Mutations in a nanobody against a bacterial TfoX C-terminal domain-containing protein

The starting design was a nanobody (VHH) that sat against a bacterial TfoX C-terminal domain-containing protein with all three CDR loops and part of its framework. Every structure and binding effect described here was computed, not measured.

Target sequence: MKISDMRGLGPKSSERLSAVGIDTAEKLEEIGAVAAYRLLSDAFPDWVSPNALWGMQAALMEIDWRQLPRELKDQLLDELES

Starting nanobody: EVQLVESGGGVVQPGRSLRLSCAASGFTDDFHAMHWVRQAPGKGLEWIGNILRLGSKYYNPSLKSLVTISRDDSTNTLYLQMNSLRAEDTAIYYCARGGPGGDPFGFAYWGKGTLVTVSS

Here is the predicted structure of the unmutated complex.
């Protein structure tokens, strides 16, 4: 499944994720949103915001990113800090 | 056509375990992300956790030590294992699936729910 076909992700997300080796939804799930966010932060520092992390996580979960549980967002940020 | 049917609820004593099932049918796309959500009496919806397309799992951190989500692809059945049940775990338990334009939590498809009552 292409990244651009995922809920809430589009052609720009697909282009940037592909540039770091993540060109399918399956690869994004395997690596996880936190690790993908780190790769994007290194490759595209001007693009990176917490919304990118929420967008990728919500796309994997097939929900709207605005509906991510706060406790899960906190867990994802804790993972990013470790 | 599209159906999510929960089962396995009932009355259980505190400290016991219970496994809920969710039978899924009628879906025509490849999305397999499935979620468990609960609603205690007089409370809002609380997301429990999920299992994604390849089997990756995420849990509400406040419930992570008490629950396990699993899936049997041969029967299209989602499971929620709950351990060390407490009175505050009394709720209607729903399975849900994402899709275009869903509400609440952004879920497009919901089951009817199965009631779990934890009581002496």
């Amino acid at each position: 499944m292409k990244i651009s076909d995922m809920r809430g992700l589009g052609p720009k997300s697909s282009e940037r994720l592909s540039a770091v080796g993540i060109d399918t939804a399956e690869k994004l799930e395997e690596i996880g949103a936190v690790a993908a966010y780190r790769l994007l932060s290194d490759a595209f520092p001007d693009w990176v915001s917490p919304n990118a992390l929420w967008g990728m996580q919500a796309a994997l979960m097939e929900i709207d990113w605005r509906q991510l549980p706060r406790e899960l967002k906190d867990q994802l940020l804790d993972e990013l800090e470790s | 056509e599209v159906q999510l049917v929960e089962s396995g609820g009932g009355v259980v004593q505190p400290g016991r375990s219970l496994r809920l099932s969710c039978a899924a049918s009628g879906f025509t796309d490849d999305f397999h992300a499935m979620h468990w959500v609960r609603q205690a009496p007089g409370k809002g919806l609380e997301w429990i956790g999920n299992i994604l397309r390849l089997g990756s799992k995420y849990y509400n951190p406040s419930l992570k030590s008490l629950v396990t989500i699993s899936r049997d692809d041969s029967t299209n059945t989602l499971y929620l294992q709950m351990n060390s049940l407490r009175a505050e775990d009394t709720a209607i338990y729903y399975c849900a699936r994402g899709g275009p334009g869903g509400d609440p939590f952004g879920f497009a498809y919901w089951g009817k729910g199965t009631l779990v009552t934890v009581s002496s």

Numbering runs sequentially along each chain, not by an antibody scheme. In CDR1, Ala33 and His35 met the target where a helix ends at Met61 and a loop begins at Glu62. CDR2 lay against the target's helical Glu26 and Glu29, with a salt bridge from Arg53 to the first and backbone hydrogen bonds from Leu54, Gly55 and Ser56 to the second. Framework Trp47 covered target Met61, Pro69 and Leu72, while CDR3 reached target Arg7 and Ile63.

The first trial put histidine in place of Ala33 in CDR1, which was predicted to impair binding. Alanine had fitted against target Met61 and Glu62, and the mutant could not be placed reliably. The ring may have been too large for that space.

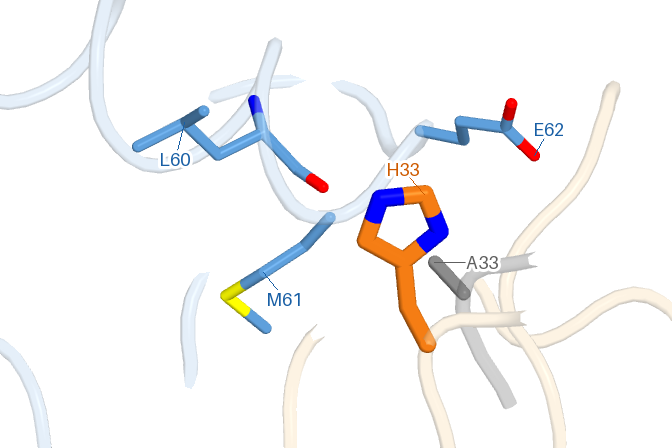
Histidine in place of Ala33 near target Leu60, Met61 and Glu62, with the old side chain gray, the new one orange and target residues blue. These views use one predicted model apiece and draw its polar contacts as dashes; a bond that most other predictions lack is treated as absent in the text.

Trial 2 combined alanine in place of Ser56 in CDR2 with histidine in place of Gly98 in CDR3, giving a far poorer predicted binder. Serine had hydrogen-bonded to target Glu29, and glycine had only grazed target Glu62. Losing the hydroxyl or adding the ring could each have hurt, but there was no dependable structure and no way to divide the blame.

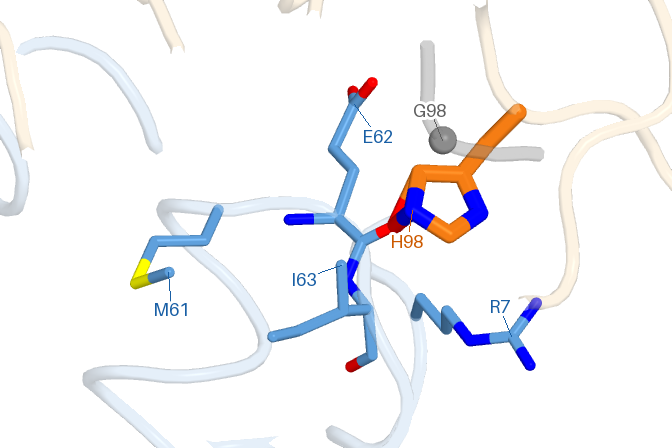
Histidine in place of Gly98, with target Arg7, Met61, Glu62 and Ile63.

Alanine in place of Gly98, in trial 3, was predicted to improve binding and was carried forward. The new methyl group rested against target Glu62, probably filling a small gap. The binder's His35 and Asn50 also gained hydrogen bonds to the target backbone, at Glu62 and Met61 respectively. In exchange, Ala33 and His35 stopped packing against target Met61, and Trp47 traded target Leu72 for Ile63.

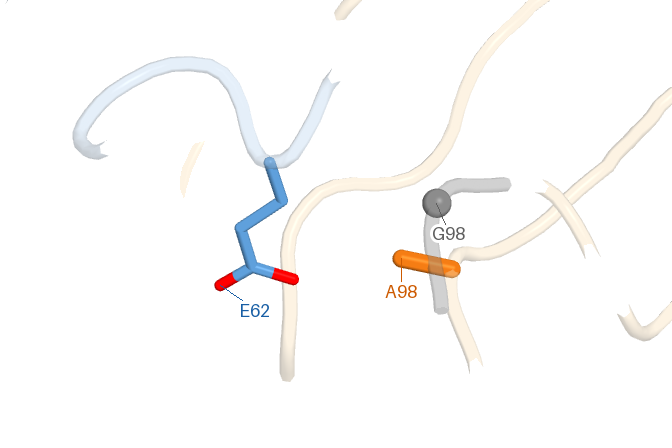
Alanine in place of Gly98 beside target Glu62.

Trial 4 placed tyrosine in place of Ala33 and methionine in place of His35, and the pair was predicted to impair binding severely. Both original CDR1 residues had made hydrogen bonds in the target's Met61 and Glu62 segment, and the mutant had no trustworthy placement. Tyrosine is bulky and methionine cannot replace histidine's hydrogen bonds, so either could have been responsible.

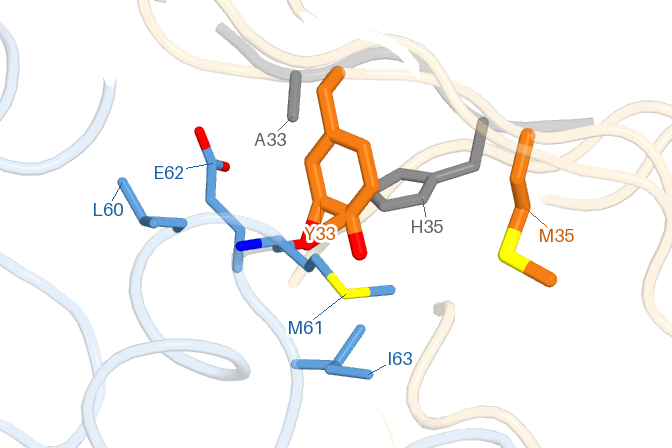
Tyrosine in place of Ala33 and methionine in place of His35, with target Leu60 through Ile63.

With asparagine in place of Phe105 in CDR3, trial 5 produced a poorer predicted binder than the best design so far. Phenylalanine had lain against target Ile63 and Gln67 while its backbone paired with that of target Asp64. Asparagine kept only a faint contact with Gln67, suggesting that the large nonpolar ring had helped hold CDR3 against this target loop.

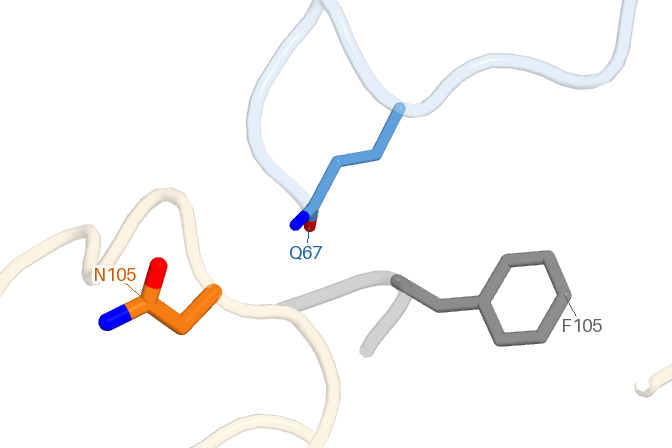
Asparagine in place of Phe105 near target Gln67, with the old binder laid onto the new pose.

Trial 6 put serine in place of Asn50 in CDR2. This was a better predicted binder and became the best design so far. Serine gave up asparagine's hydrogen bond to the backbone of target Met61 and hardly reached that residue. However, the binder's Ala33 and His35 settled back against Met61, and Trp47 returned from target Ile63 to Leu72. His35 lost its bond to target Glu62, and Tyr58 its contact with Met61. The smaller side chain may have let its neighbours sit more favorably, outweighing the lost bonds.

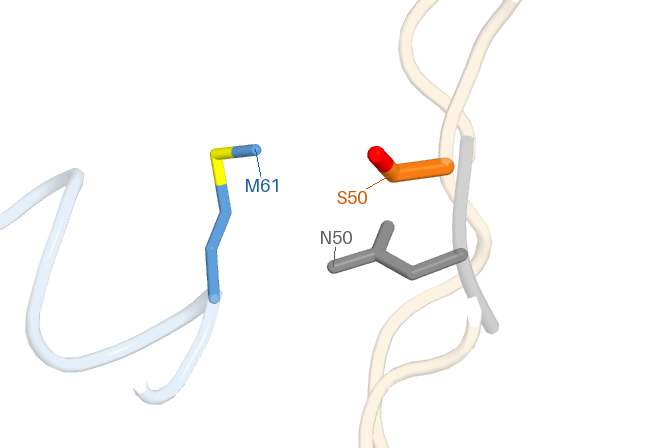
Serine in place of Asn50 beside target Met61.

Glutamate in place of Asp103 in CDR3 left predicted binding about the same in trial 7, and was not kept. Aspartate had only brushed target Arg7, and glutamate found no consistent partner, so little appeared to be at stake in lengthening the acid.

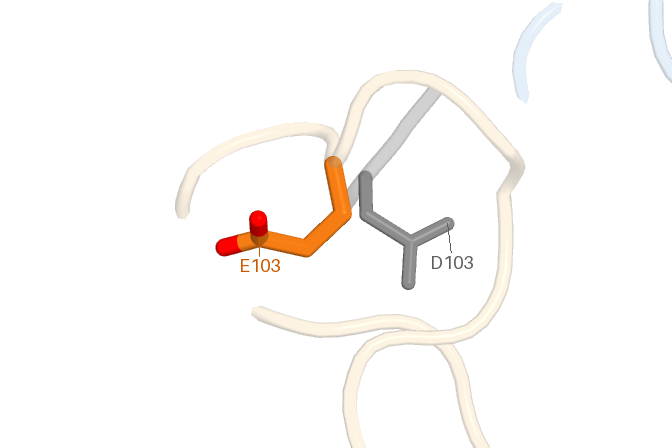
Glutamate in place of Asp103, with no target residue close enough to draw.

Trial 8, alanine in place of Gly99 in CDR3, made no clear difference to predicted binding. Either residue lay at the edge of contact with target Arg7. The backbone of the binder's Asp103 gained a hydrogen bond to that arginine without evident benefit, and glycine stayed.

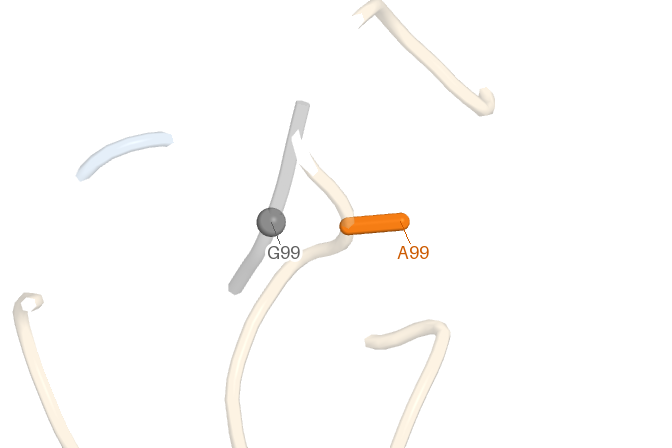
Alanine in place of Gly99, with no target residue near enough to show.

In trial 9, serine in place of Ala33 together with asparagine in place of Ser50 gave a much poorer predicted binder. Ser33 hydrogen-bonded to target Met61 and Glu62 but lost alanine's close packing against them, while Asn50 scarcely reached Met61. Asparagine had already fared worse than serine at position 50. A polar group at 33 may have added to the cost, though it was not tested alone.

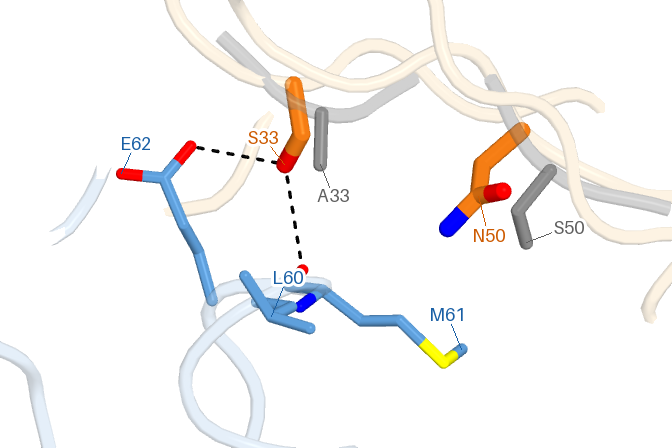
Serine in place of Ala33 and asparagine in place of Ser50, with target Leu60, Met61 and Glu62.

Threonine in place of Ser56 in CDR2 was predicted to be neutral in trial 10, so serine remained. Threonine preserved the backbone bond, side-chain bond and packing with target Glu29. Both residues carry a hydroxyl suited to a carboxylate, and the extra methyl seemed to add nothing.

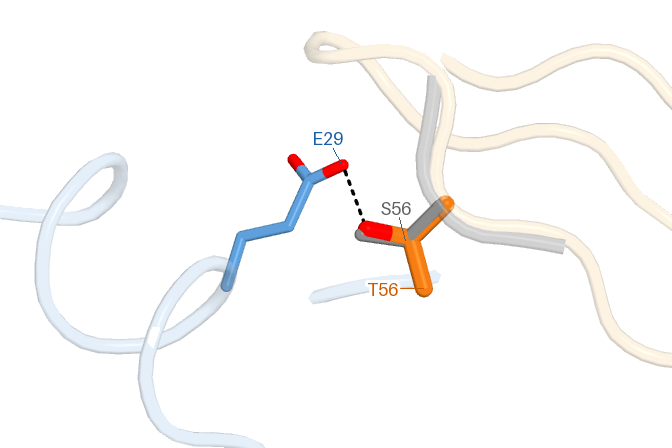
Threonine in place of Ser56 beside target Glu29.

Trial 11 used aspartate in place of Gly106 in CDR3, with essentially unchanged predicted binding. Glycine had skimmed target Arg7, Ile63 and Gln67, and aspartate skimmed only Gln67. No salt bridge to the arginine appeared, and the mutation was set aside.

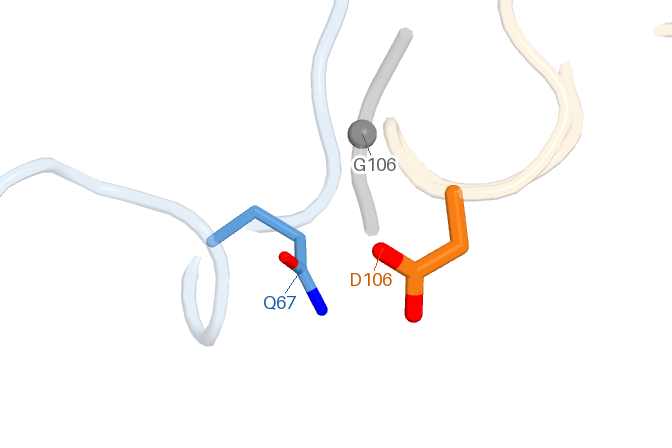
Aspartate in place of Gly106 near target Gln67, with the old binder laid onto the new pose.

Leucine in place of Ala98, in trial 12, gave a predicted binder on a par with the best design so far. Leucine leaned on target Glu62 just as alanine had. The site apparently had room for more bulk without rewarding it, and alanine was retained.

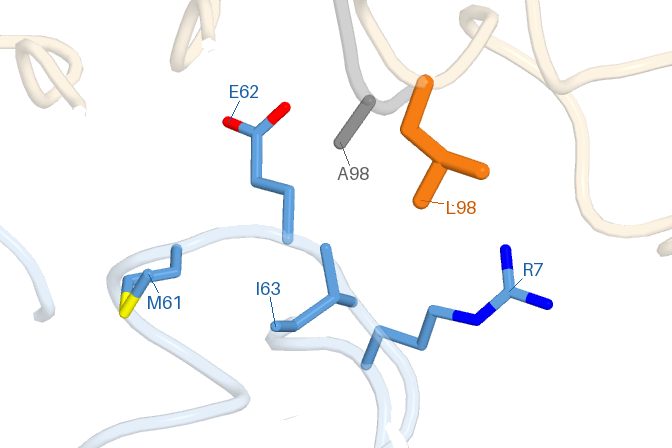
Leucine in place of Ala98, with target Arg7, Met61, Glu62 and Ile63.

Trial 13 put asparagine in place of Leu54 in CDR2 and was predicted to impair binding greatly. Leucine had lain across target Glu26 and Glu29, whereas asparagine made only a hydrogen bond to the Glu29 backbone. The binder's Leu52 also lost its packing against Glu29, and Gly55 and Ser56 lost their backbone bonds to it. Glutamate has a nonpolar stem, and leucine resting on those stems probably held the whole turn in position.

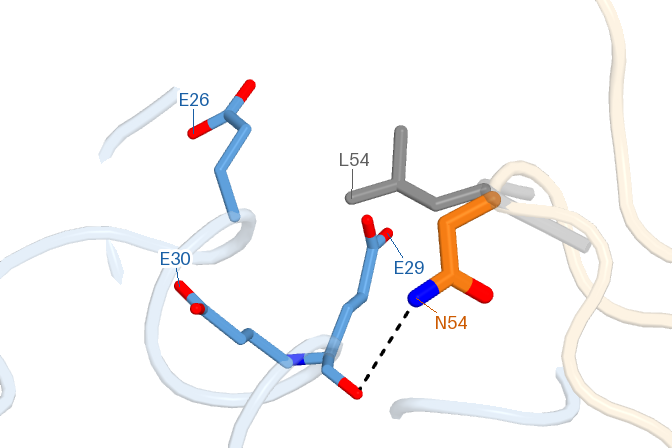
Asparagine in place of Leu54, with target Glu26, Glu29 and Glu30.

Tyrosine in place of Leu52 in CDR2 made the trial 14 design a far poorer predicted binder. Tyrosine kept leucine's contacts with target Glu29, Leu60 and Met61 and added a hydrogen bond to target Gln57, but the binder's Tyr58 no longer rested on Gln57. Crowding is plausible, although the contacts do not explain so large a loss.

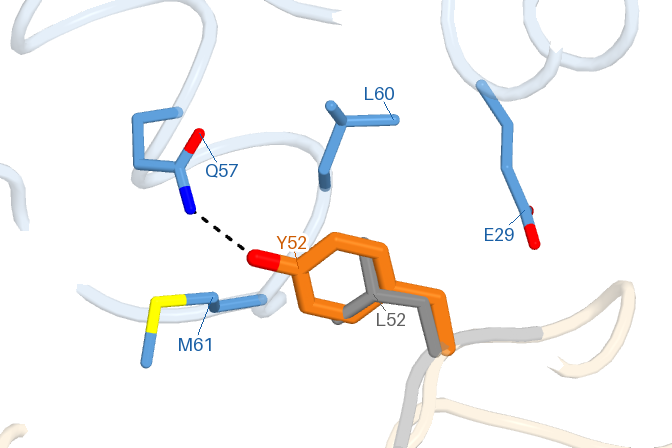
Tyrosine in place of Leu52, with target Glu29, Gln57, Leu60 and Met61.

Trial 15 introduced threonine in place of Pro104 in CDR3, and predicted binding hardly moved. Both residues had only marginal contact with target Gln67, consistent with a position at the rim of the interface. Proline stayed.

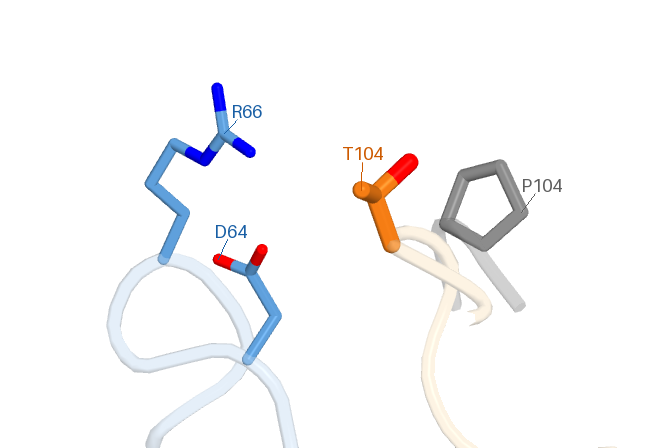
Threonine in place of Pro104 near target Asp64 and Arg66, with the old binder laid onto the new pose.

Aspartate in place of Leu54, in trial 16, was predicted to impair binding sharply, and no reliable complex emerged. Like asparagine, aspartate lacks the nonpolar surface that leucine had laid against target Glu26 and Glu29. Its negative charge would probably also repel both.

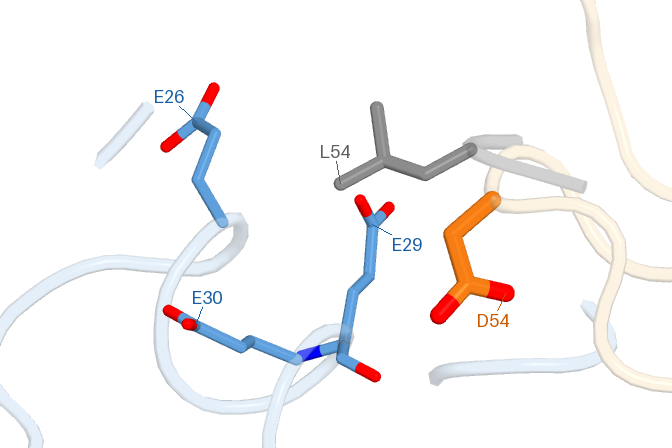
Aspartate in place of Leu54, with target Glu26, Glu29 and Glu30.

Trial 17 put tyrosine in place of Ser50, yielding a much poorer predicted binder. Where serine had hardly met the target, tyrosine pressed against Met61 and hydrogen-bonded to Gln57. Meanwhile the binder's Tyr58 lost contact with Gln57, and its Asn60 with target Glu71. As with asparagine here, a larger residue seemed to make its own contacts at its neighbours' expense.

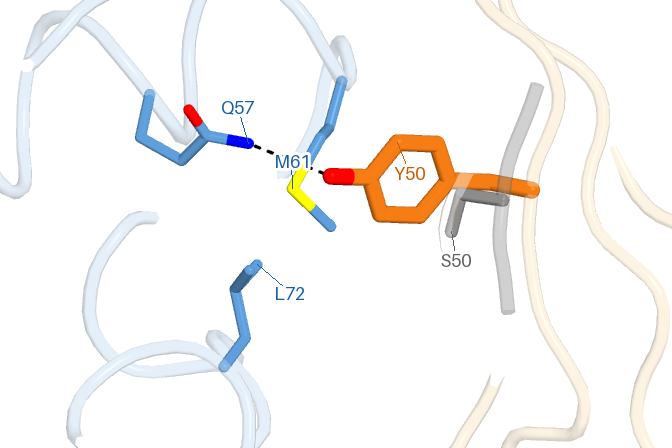
Tyrosine in place of Ser50, with target Gln57, Met61 and Leu72.

Trial 18 paired glycine in place of Asp103 with leucine in place of Phe107, both in CDR3. Together they were predicted to improve binding greatly, and both were kept. Leucine sat against target Ile63 as phenylalanine had, and position 103 exchanged a glancing contact with target Arg7 for one with Gln67. The gains lay between them: relative to the best design so far, Phe105 added a backbone pairing with target Asp64 and packing against Gln67, and the Gly106 backbone bonded to Arg7. A flexible glycine, a smaller nonpolar side chain or both may have let the loop settle closer, but neither mutation was tested alone.

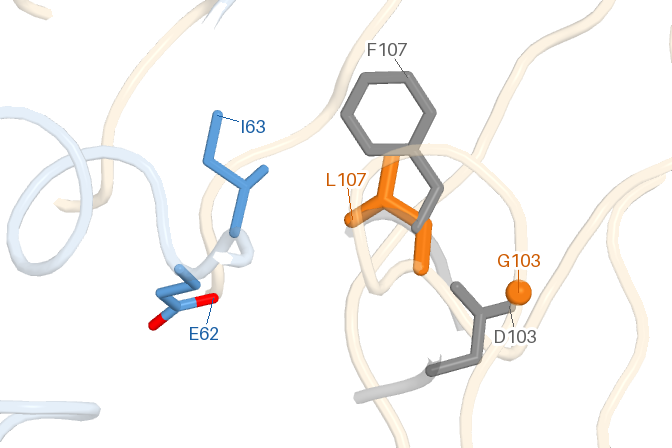
Leucine in place of Phe107 and glycine in place of Asp103, with target Glu62 and Ile63.

The best design overall therefore carried serine in place of Asn50, alanine in place of Gly98, glycine in place of Asp103 and leucine in place of Phe107. It was a far better predicted binder than the start, with a confidently modelled interface.

Final nanobody: EVQLVESGGGVVQPGRSLRLSCAASGFTDDFHAMHWVRQAPGKGLEWIGSILRLGSKYYNPSLKSLVTISRDDSTNTLYLQMNSLRAEDTAIYYCARAGPGGGPFGLAYWGKGTLVTVSS

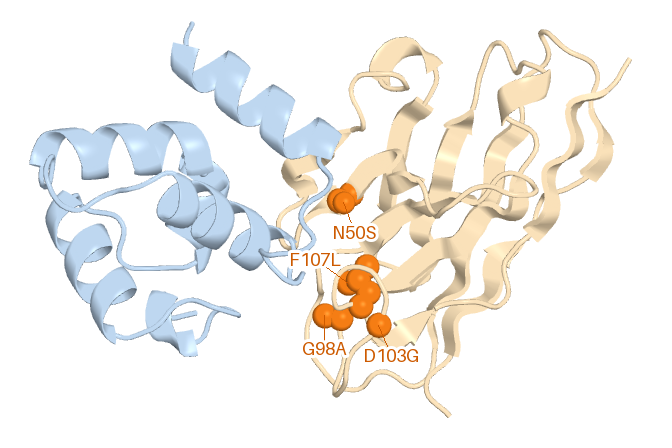
The whole final complex, with the target pale blue, the binder pale orange and the side chains that differ from the start as orange spheres.

Around target Met61 and Glu62, the predictions favored a snug fit from the binder: a small Ala33, a small Ser50 and a nonpolar side chain at 98, where alanine was enough. His35 supplied a hydrogen bond to the target backbone and Trp47 a broad nonpolar face, though neither was varied alone. At target Glu26 and Glu29, they favored leucines at binder positions 52 and 54 and accepted serine or threonine at 56, alongside the untested Arg53 salt bridge. Along the target loop from Ile63 to Pro69, they favored Phe105 and the combination of Gly103 with Leu107, with the CDR3 backbone bonding to target Asp64, Gln67 and Arg7.

The mutations tried at binder positions 99, 104 and 106 mattered little. What the predictions disfavored was bulky rings at 33, 50 or 52, small polar or acidic residues at 54, and asparagine at 105. They gave no reason to accept a new side-chain hydrogen bond when it cost the packing around it.